User: A helical tyrosine, within reach of several binder side chains, marks this site on TssE, a type VI secretion baseplate subunit from the Bacteroidota/Chlorobiota group.

Target sequence: MQASLYDVLSGRFADGRRVDEIHEAYHRVPSILSNLERLFNTRRGSIEHLPDYGLPDITEIYRDIPDSVEKLREALLKAVQRYEPRLRRIRIKAQPIDPYAMRLEFLLSAELVDRTPVRFQTTFSSIEAAHVTPYTRQD

Starting minibinder: SIMLELALEALEVLALKLNGKIDSEEYSKKSQKVQKKLKDAGIDSEEDLIKLIQEAYKISKQDPSYSEDVKGVAEVIMMMI

Predicted structure:
């Protein structure tokens, strides 16, 4: 039986199994986040020995919204699959575009190598660096 | 608030375990004490506790006085839920 988050944090089912799942994410996720932010903020072609490392020019993506959103989603998926081997079973979903914020947001769902589920949110804008953060559902 | 402080205490106990500062026996004892405090305060559902952890996470990103270990634990939990 898998303990709930409440049981782990409150000690109700302190068998250690849920703590072990959190342990792997706790020690891996910071470096994964750092790698993803670097990957998503590198222009494809800028690294000589890794010509496919990075993403297409985000300025060009913004010129063709909404048609270009799928192109960016596919580019994100390919980049993560190739350059972040600690993530498996990667799925990327574009979020609805807020016409007033002019931001592109993507939910990245994946598993660590031990099958621990993790979710990240990636936010792009035309003028700022891409950010990769934990996924939080809006209230 | 007292409820937020209890959620932060729970995160701190978990952070001690995750960073190898207490063993499983110590973790069980400490977490049981926090569970009692949460239950006595009326926080006895996962939904209530998750809301408090969400609040702790938001505040910890804005306030540099919060422990980096607690921030890290809260961040991981937010990714997993």
């Amino acid at each position: 039986m898998q303990a709930s988050l409440y049981d782990v944090l409150s000690g109700r089912f302190a068998d250690g199994r849920r703590v072990d799942e959190i342990h792997e994410a706790y020690h891996r996720v910071p470096s994964i986040l750092s790698n993803l932010e670097r990957l998503f903020n590198t222009r494809r072609g800028s690294i000589e020995h890794l010509p496919d490392y990075g993403l297409p020019d985000i300025t060009e993506i913004y010129r063709d919204i909404p048609d270009s959103v799928e192109k960016l989603r596919e580019a994100l998926l390919k980049a993560v699959q190739r350059y972040e081997p600690r993530l498996r079973r990667i799925r990327i979903k574009a979020q609805p575009i807020d016409p007033y914020a002019m931001r592109l947001e993507f939910l990245l769902s994946a598993e660590l190598v031990d099958r621990t589920p993790v979710r990240f949110q990636t936010t792009f804008s035309s003028i700022e660096a891409a950010h990769v953060t934990p996924y939080t559902r809006q209230d | 608030s007292i409820m937020l402080e209890l959620a932060l205490e729970a995160l701190e106990v978990l952070a001690l375990k995750l960073n190898g500062k207490i063993d499983s026996e110590e973790y069980s004892k400490k977490s049981q004490k926090v569970q009692k405090k949460l239950k006595d305060a009326g926080i006895d559902s996962e939904e209530d506790l998750i809301k408090l952890i969400q609040e702790a996470y938001k505040i910890s990103k804005q306030d540099p006085s919060y422990s980096e270990d607690v921030k890290g634990v809260a961040e991981v939990i937010m990714m997993m839920i």

How do they fit together?

Advisor: The binder's first and fourth helices meet that tyrosine, target Tyr26, while its third covers target Leu5, Tyr6 and Leu9. All structures and rankings here come from computation, and none reflects a measured affinity. Each variant is compared with the parent sequence, the best design so far. Substitutions are always in the binder, and their contact partners are in the target.

User: What do Lys17→Leu and Met79→Ala do?

Advisor: Lys17, in helix 1, grazes Val19. Met79, in helix 4, lies against Val29, Leu33, Phe120 and Pro134 and shares a backbone hydrogen bond with Arg119. The variant ranks higher and becomes the parent sequence. Leu17 still grazes Val19, while Ala79 keeps Arg119, Phe120 and Pro134. Binder Glu75 now reaches Leu33, perhaps because alanine leaves room, though either substitution could be responsible.

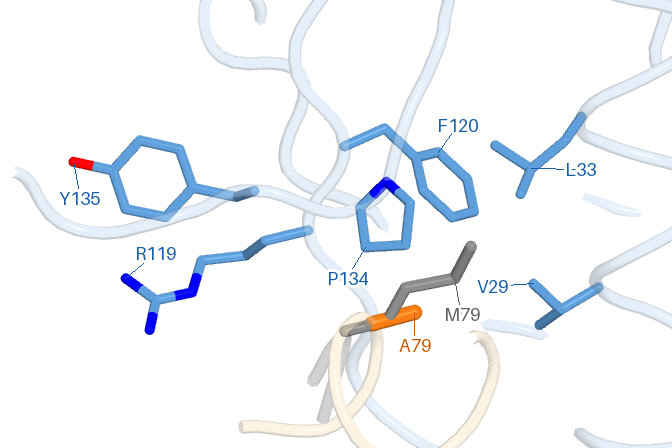
Met79→Ala near target Val29, Leu33 and Phe120, with the old side chain gray, the new one orange and target residues blue. These views use one predicted model apiece and draw its polar contacts as dashes; a bond that most other predictions lack is treated as absent in the text.

User: What about Glu46→Met with Met80→Phe?

Advisor: Glu46, in helix 3, hydrogen-bonds to Ser4 and touches Leu5, while Met80 sits among Glu21, Ile22, Ala25 and Thr116. This pair ranks far lower, with no reliable placement of the binder. Methionine cannot replace the carboxylate's bond, and a rigid ring may fit poorly at 80.

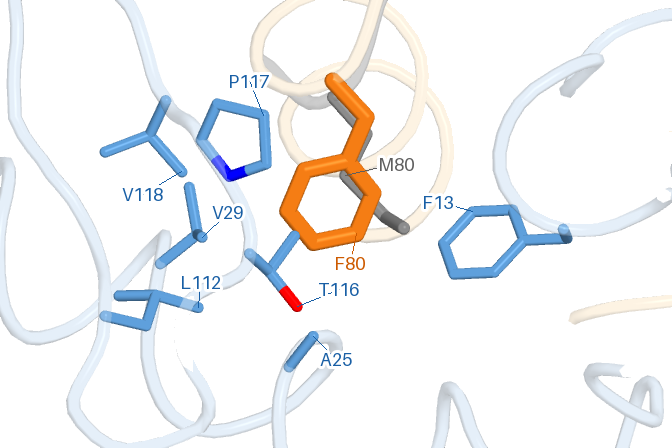
Met80→Phe near target Phe13, Ala25 and Thr116.

User: And Val76→Met with Met80→Trp?

Advisor: Val76 contacts Ala25, Tyr26, Val29 and Pro30, sharing Ala25 with Met80. The ranking is much lower, and the complex is uncertain. Two larger side chains may overcrowd this face of helix 4.

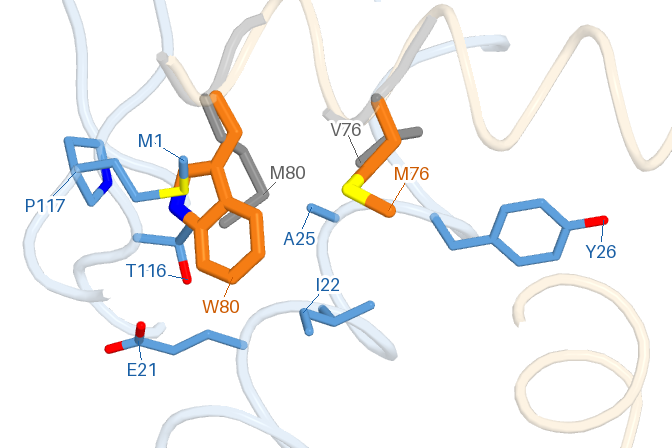
Val76→Met and Met80→Trp near target Ile22, Ala25 and Tyr26.

User: How do Gln35→Glu and Ala79→Asp fare?

Advisor: Gln35, in helix 2, rests on Ser10 and Arg12, and Ala79 on Phe120 and Pro134. The variant ranks far lower and yields no dependable structure. Burying a charge against nonpolar residues at 79 is a plausible cost.

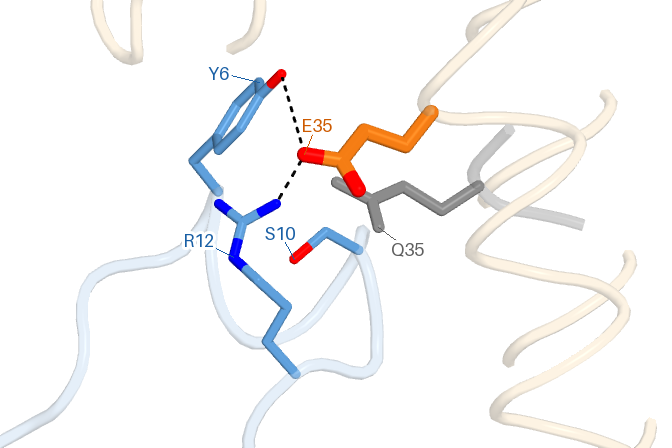
Gln35→Glu near target Tyr6, Ser10 and Arg12.

User: What happens with Ala10→Tyr and Gln35→Tyr?

Advisor: Ala10, in helix 1, brushes Leu9, and Gln35 meets Ser10 and Arg12. The result ranks lower. Tyr10 finds no stable partner, Tyr35 only skims Leu9, and binder Ile43 loses its backbone bond to Tyr6. The rings may hold the surfaces apart.

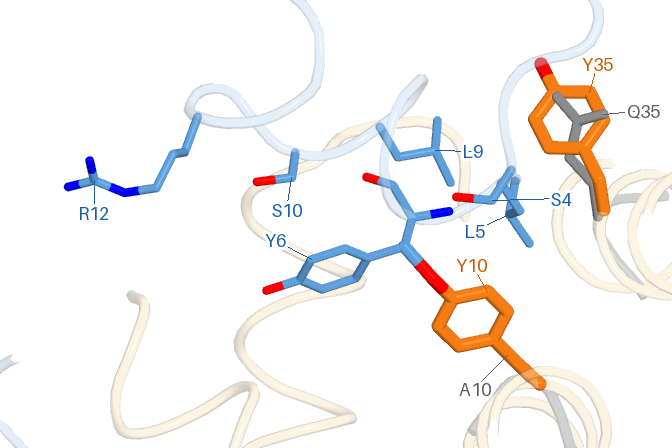
Ala10→Tyr and Gln35→Tyr near target Tyr6, Leu9 and Ser10.

User: What of Met78→Glu with Ala79→Met?

Advisor: Both old residues touch Pro134, and Ala79 also meets Phe120. This variant ranks far lower. Met79 regains its original contacts, binder Glu75 loses Leu33, and Glu78 hardly reaches Tyr135. Renewed bulk at 79 and a lost nonpolar contact at 78 may both contribute.

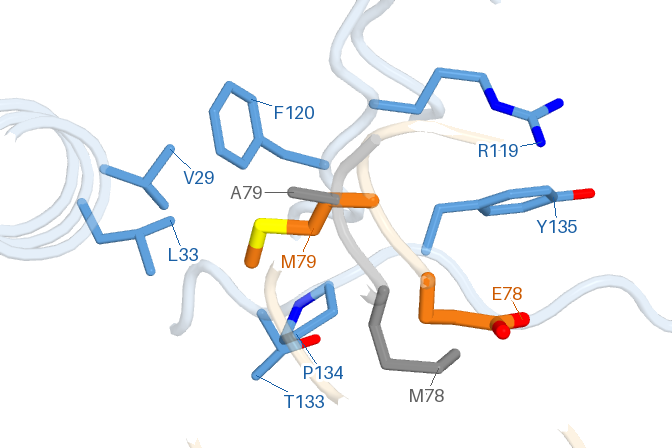
Met78→Glu and Ala79→Met near target Leu33, Pro134 and Tyr135.

User: And Met78→Glu with Ala79→Glu?

Advisor: The same contacts with Pro134 and Phe120 are involved. Again the ranking is far lower, this time without a trustworthy arrangement. Adjacent carboxylates probably suit this hydrophobic patch poorly.

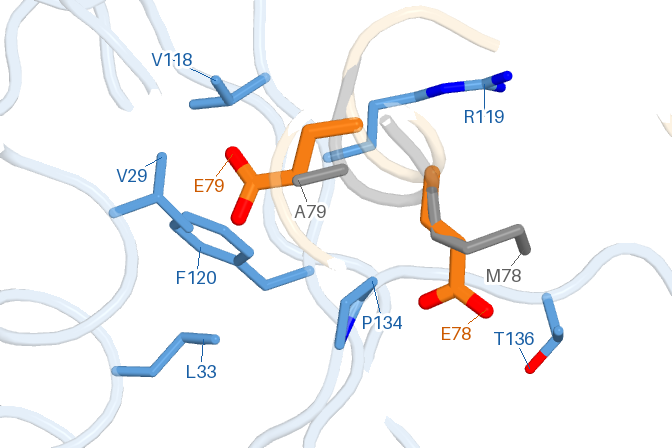
Met78→Glu and Ala79→Glu overlaid on the parent's pose, near target Phe120 and Pro134.

User: What do Gln35→Gly and Ile43→Val do?

Advisor: Gln35 lies against Ser10 and Arg12, while Ile43, in a loop, bonds through its backbone to Tyr6. The pair ranks higher and is carried forward. Gly35 just brushes Ser10, and Val43 keeps the bond. Binder Ala10 now meets Leu9, binder Gln32 meets Gly11, and binder Glu46 bonds to Tyr6's backbone. Less bulk may allow a closer approach.

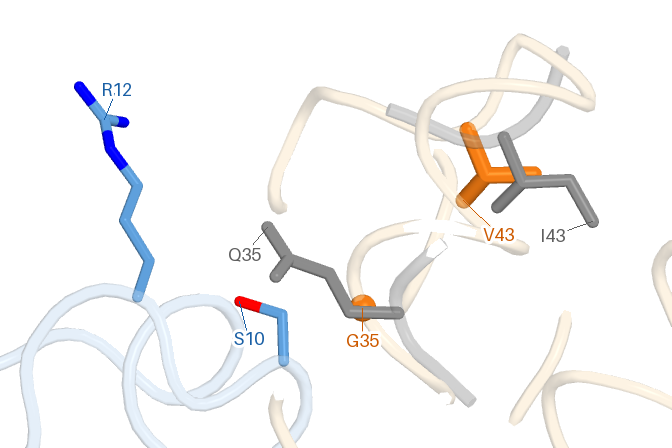
Gln35→Gly and Ile43→Val, with target Ser10 and Arg12.

User: How about Glu75→Trp with Val76→Ser?

Advisor: Glu75 touches Leu33 and Pro134, and Val76 covers the patch around Ala25 and Tyr26. The variant ranks much lower. Trp75 adds Thr133, and Ser76 bonds to Ala25's backbone while touching Tyr26 and Val29. These contacts do not explain the drop, although burying a polar serine may be costly.

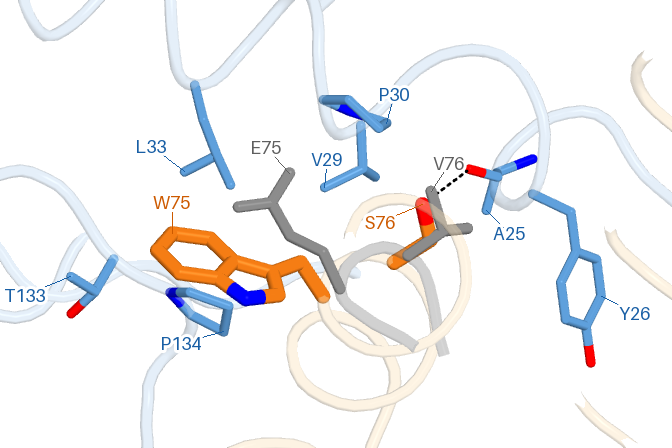
Glu75→Trp and Val76→Ser near target Ala25, Tyr26, Leu33 and Pro134.

User: And Leu11→Ala with Ile53→Val?

Advisor: These residues, in helices 1 and 3, only graze Leu9. Their replacement ranks far lower. Val53 still grazes it, but Ala11 and binder Leu14 lose it, and the backbone bonds from binder Leu18 to His27 and binder Val43 to Tyr6 disappear. The larger side chains may brace the binder's core.

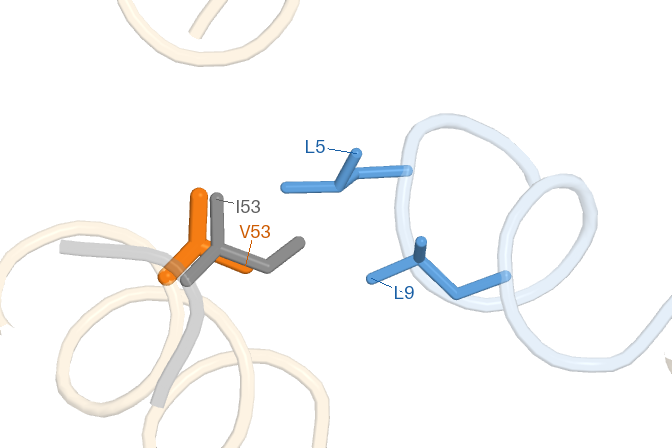
Ile53→Val near target Leu5 and Leu9.

User: What comes of Leu49→Asp and Ala79→Glu?

Advisor: Leu49, in helix 3, covers Tyr6 and Leu9, while Ala79 faces Phe120 and Pro134. A far lower ranking follows, with no credible docking. Each substitution puts charge against a hydrophobic patch, so either could be to blame.

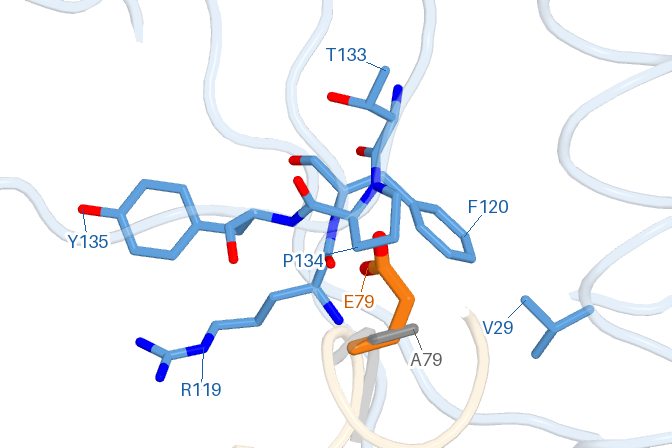
Ala79→Glu overlaid on the parent's pose, near target Val29, Phe120 and Pro134.

User: What about Leu18→Asn with Ile81→Ser?

Advisor: Leu18 nestles against Ile22, His23 and Tyr26, and its backbone bonds to His27. The backbone of terminal Ile81 bonds to Arg119. This variant ranks far lower, and its position is unresolved. Losing leucine's nonpolar surface is a likely factor, though it is not tested alone.

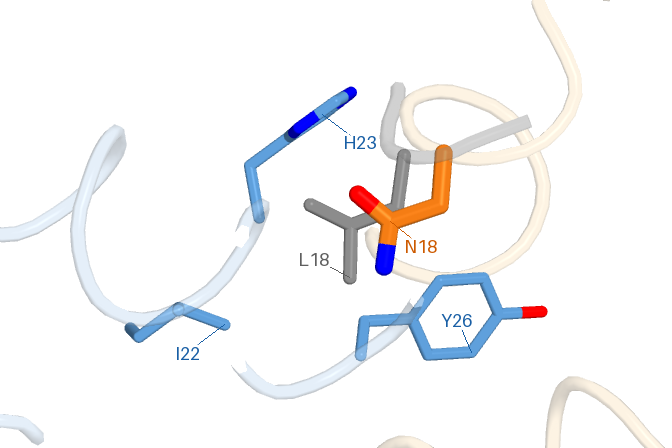
Leu18→Asn overlaid on the parent's pose, near target Ile22, His23 and Tyr26.

User: And Tyr57→Met with Ala79→Val?

Advisor: Tyr57, in helix 3, shares Pro134 with Ala79. The ranking is essentially unchanged, so the parent sequence stays. Val79 adds Val29 and Val118, Met57 only skims Pro134, and binder Val76 loses Pro30. Gains and losses may cancel.

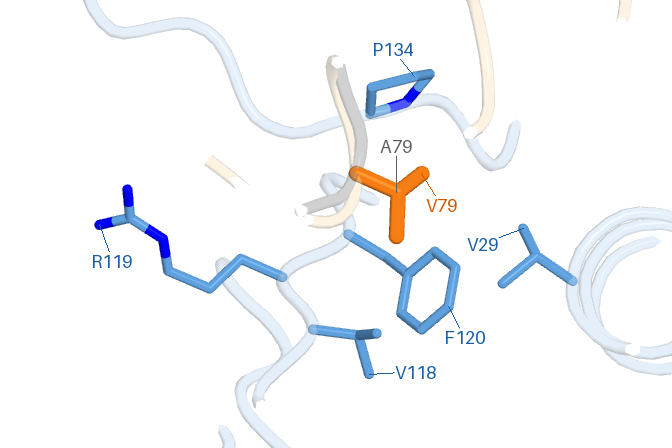
Ala79→Val near target Val29, Val118 and Phe120.

User: How do Leu49→Lys and Met78→Arg fare?

Advisor: Leu49 rests on Tyr6 and Leu9, and Met78 on Pro134. The pair ranks much lower, with no convincing complex. Positive charge seems no better suited to these nonpolar contacts than negative charge.

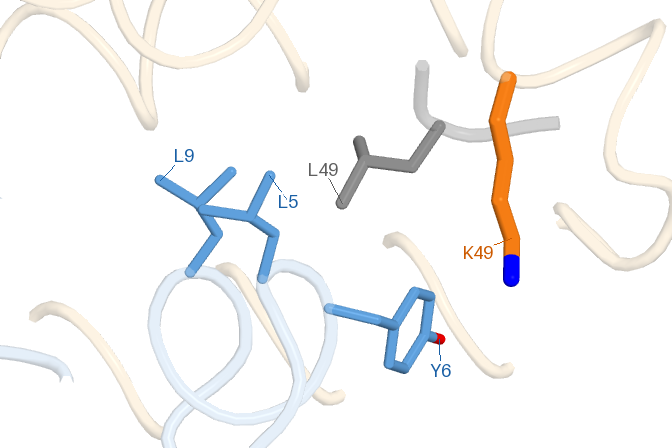
Leu49→Lys overlaid on the parent's pose, near target Leu5, Tyr6 and Leu9.

User: What happens with Asn19→Phe and Asp44→Asn?

Advisor: Asn19 touches and hydrogen-bonds to Tyr26, while loop residue Asp44 brushes Tyr6. The variant ranks far lower. Both new residues keep those neighbors, but Phe19 cannot form the bond. Despite added contacts elsewhere, binder Leu18 loses His27 and binder Glu46 loses Leu5, suggesting that the interface shifts.

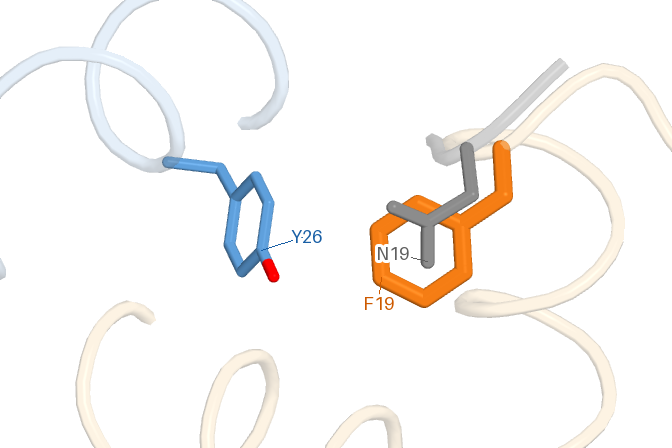
Asn19→Phe beside target Tyr26.

User: What of Ser31→Leu with Glu75→Gln?

Advisor: Ser31, in helix 2, lightly touches the stretch from Val8 to Gly11, and Glu75 meets Leu33 and Pro134. The ranking is far lower. Gln75 keeps those partners and Leu31 presses on Leu9 and Ser10, but binder Ala10 and Leu14 lose Leu9, and binder Leu18 loses His27. Leucine may act as a wedge.

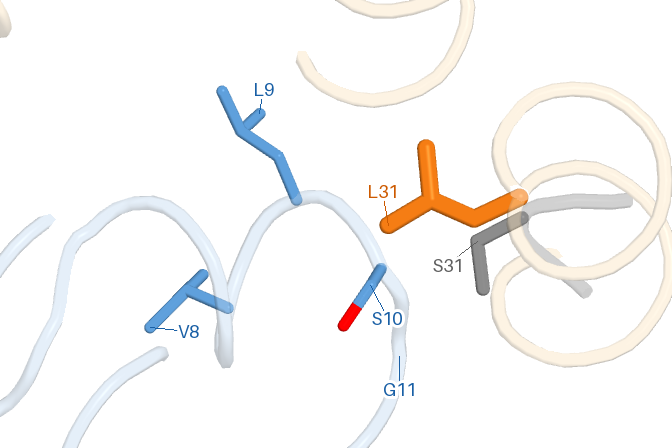
Ser31→Leu near target Val8, Leu9, Ser10 and Gly11.

User: And Ser31→Val with Glu46→Asp?

Advisor: Ser31 skims that same stretch, while Glu46 bonds to Ser4 and the backbones of Leu5 and Tyr6. This one ranks lower. Val31 leans on Leu9 and Ser10, and Asp46 keeps Ser4 and Tyr6 but loses Leu5. Shorter reach at 46 or added bulk at 31 could explain it.

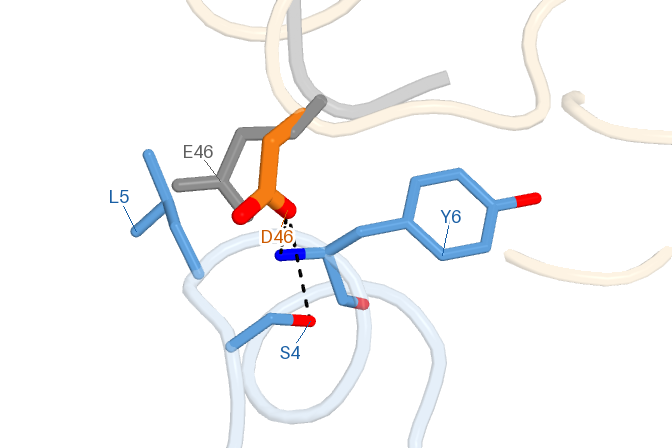
Glu46→Asp near target Ser4, Leu5 and Tyr6.

User: How about Leu8→Val with Ser31→Ala?

Advisor: Leu8, in helix 1, has no lasting target contact, and Ser31 grazes Val8 through Gly11. The variant ranks higher and becomes the parent sequence. Binder Val8 stays off the interface, and Ala31 lightly touches Leu9, Ser10 and Gly11. Binder Ser24 now meets Ala14 and bonds to its backbone, though binder Val76 loses Pro30. Alanine may seat helix 2 better, but the change at 8 could also help.

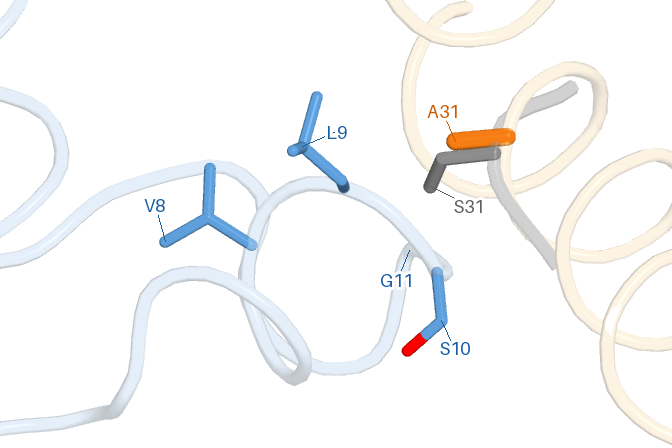
Ser31→Ala near target Val8, Leu9, Ser10 and Gly11.

User: What do Gly35→Gln and Val43→Ile do?

Advisor: Gly35 brushes Tyr6 and Ser10, and Val43's backbone bonds to Tyr6. Restoring the starting residues ranks far lower. Gln35 meets Leu9, Ile43 loses steady contact, and binder Leu18 and Ser24 lose their bonds to His27 and Ala14, respectively. This again suggests that the smaller pair permits a closer fit.

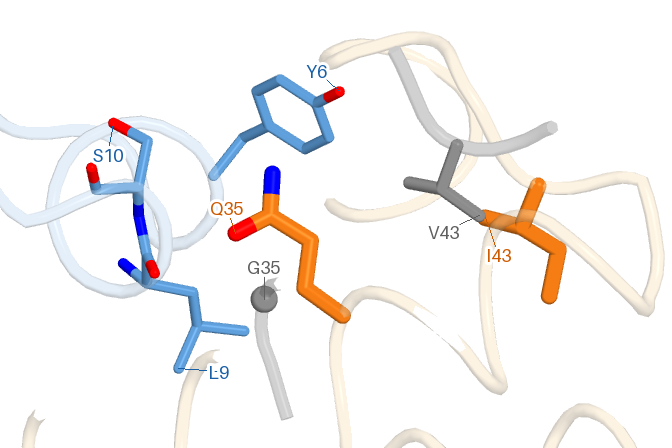
Gly35→Gln and Val43→Ile near target Tyr6, Leu9 and Ser10.

User: Which design is best overall?

Advisor: The one combining Leu8→Val, Lys17→Leu, Ser31→Ala, Gln35→Gly, Ile43→Val and Met79→Ala. It ranks far higher than the start, and its interface is predicted with confidence.

Final sequence: SIMLELAVEALEVLALLLNGKIDSEEYSKKAQKVGKKLKDAGVDSEEDLIKLIQEAYKISKQDPSYSEDVKGVAEVIMAMI

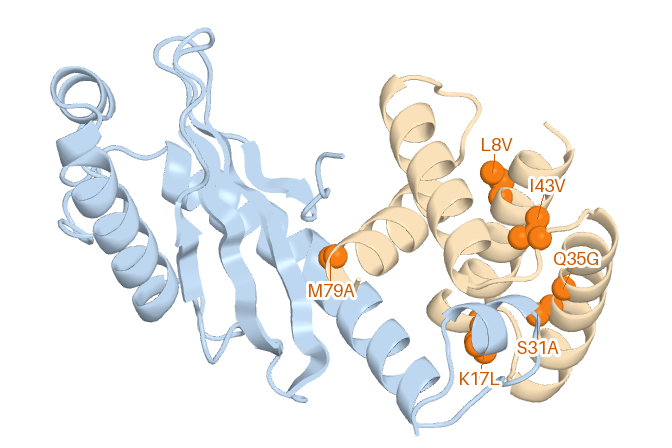
The final complex, with the target pale blue, the binder pale orange and side chains that differ from the start as orange spheres.

User: What does this target want from a binder?

Advisor: The predictions favor nonpolar side chains at three patches: binder Ala10, Leu14, Leu49 and Ile77 around target Leu5, Tyr6 and Leu9; binder Leu18, Val73, Val76 and Met80 around target Ile22, Ala25 and Tyr26; and binder Met78 and Ala79 by target Pro134. They also favor hydrogen bonds from binder Asn19 to target Tyr26 and from binder Glu46 to target Ser4 through Tyr6, alongside backbone bonds from binder positions 18, 43, 79 and 81.

Small binder residues feature in the higher-ranking designs: alanine at 31, glycine at 35 paired with valine at 43, and alanine at 79, where valine also appears tolerable. The predictions disfavor charge at 49, 78 or 79, bulk at 31 or 35, aromatic rings at 80, and trimming Leu11 and Ile53 together. Because substitutions come in pairs, each single-position preference remains an inference.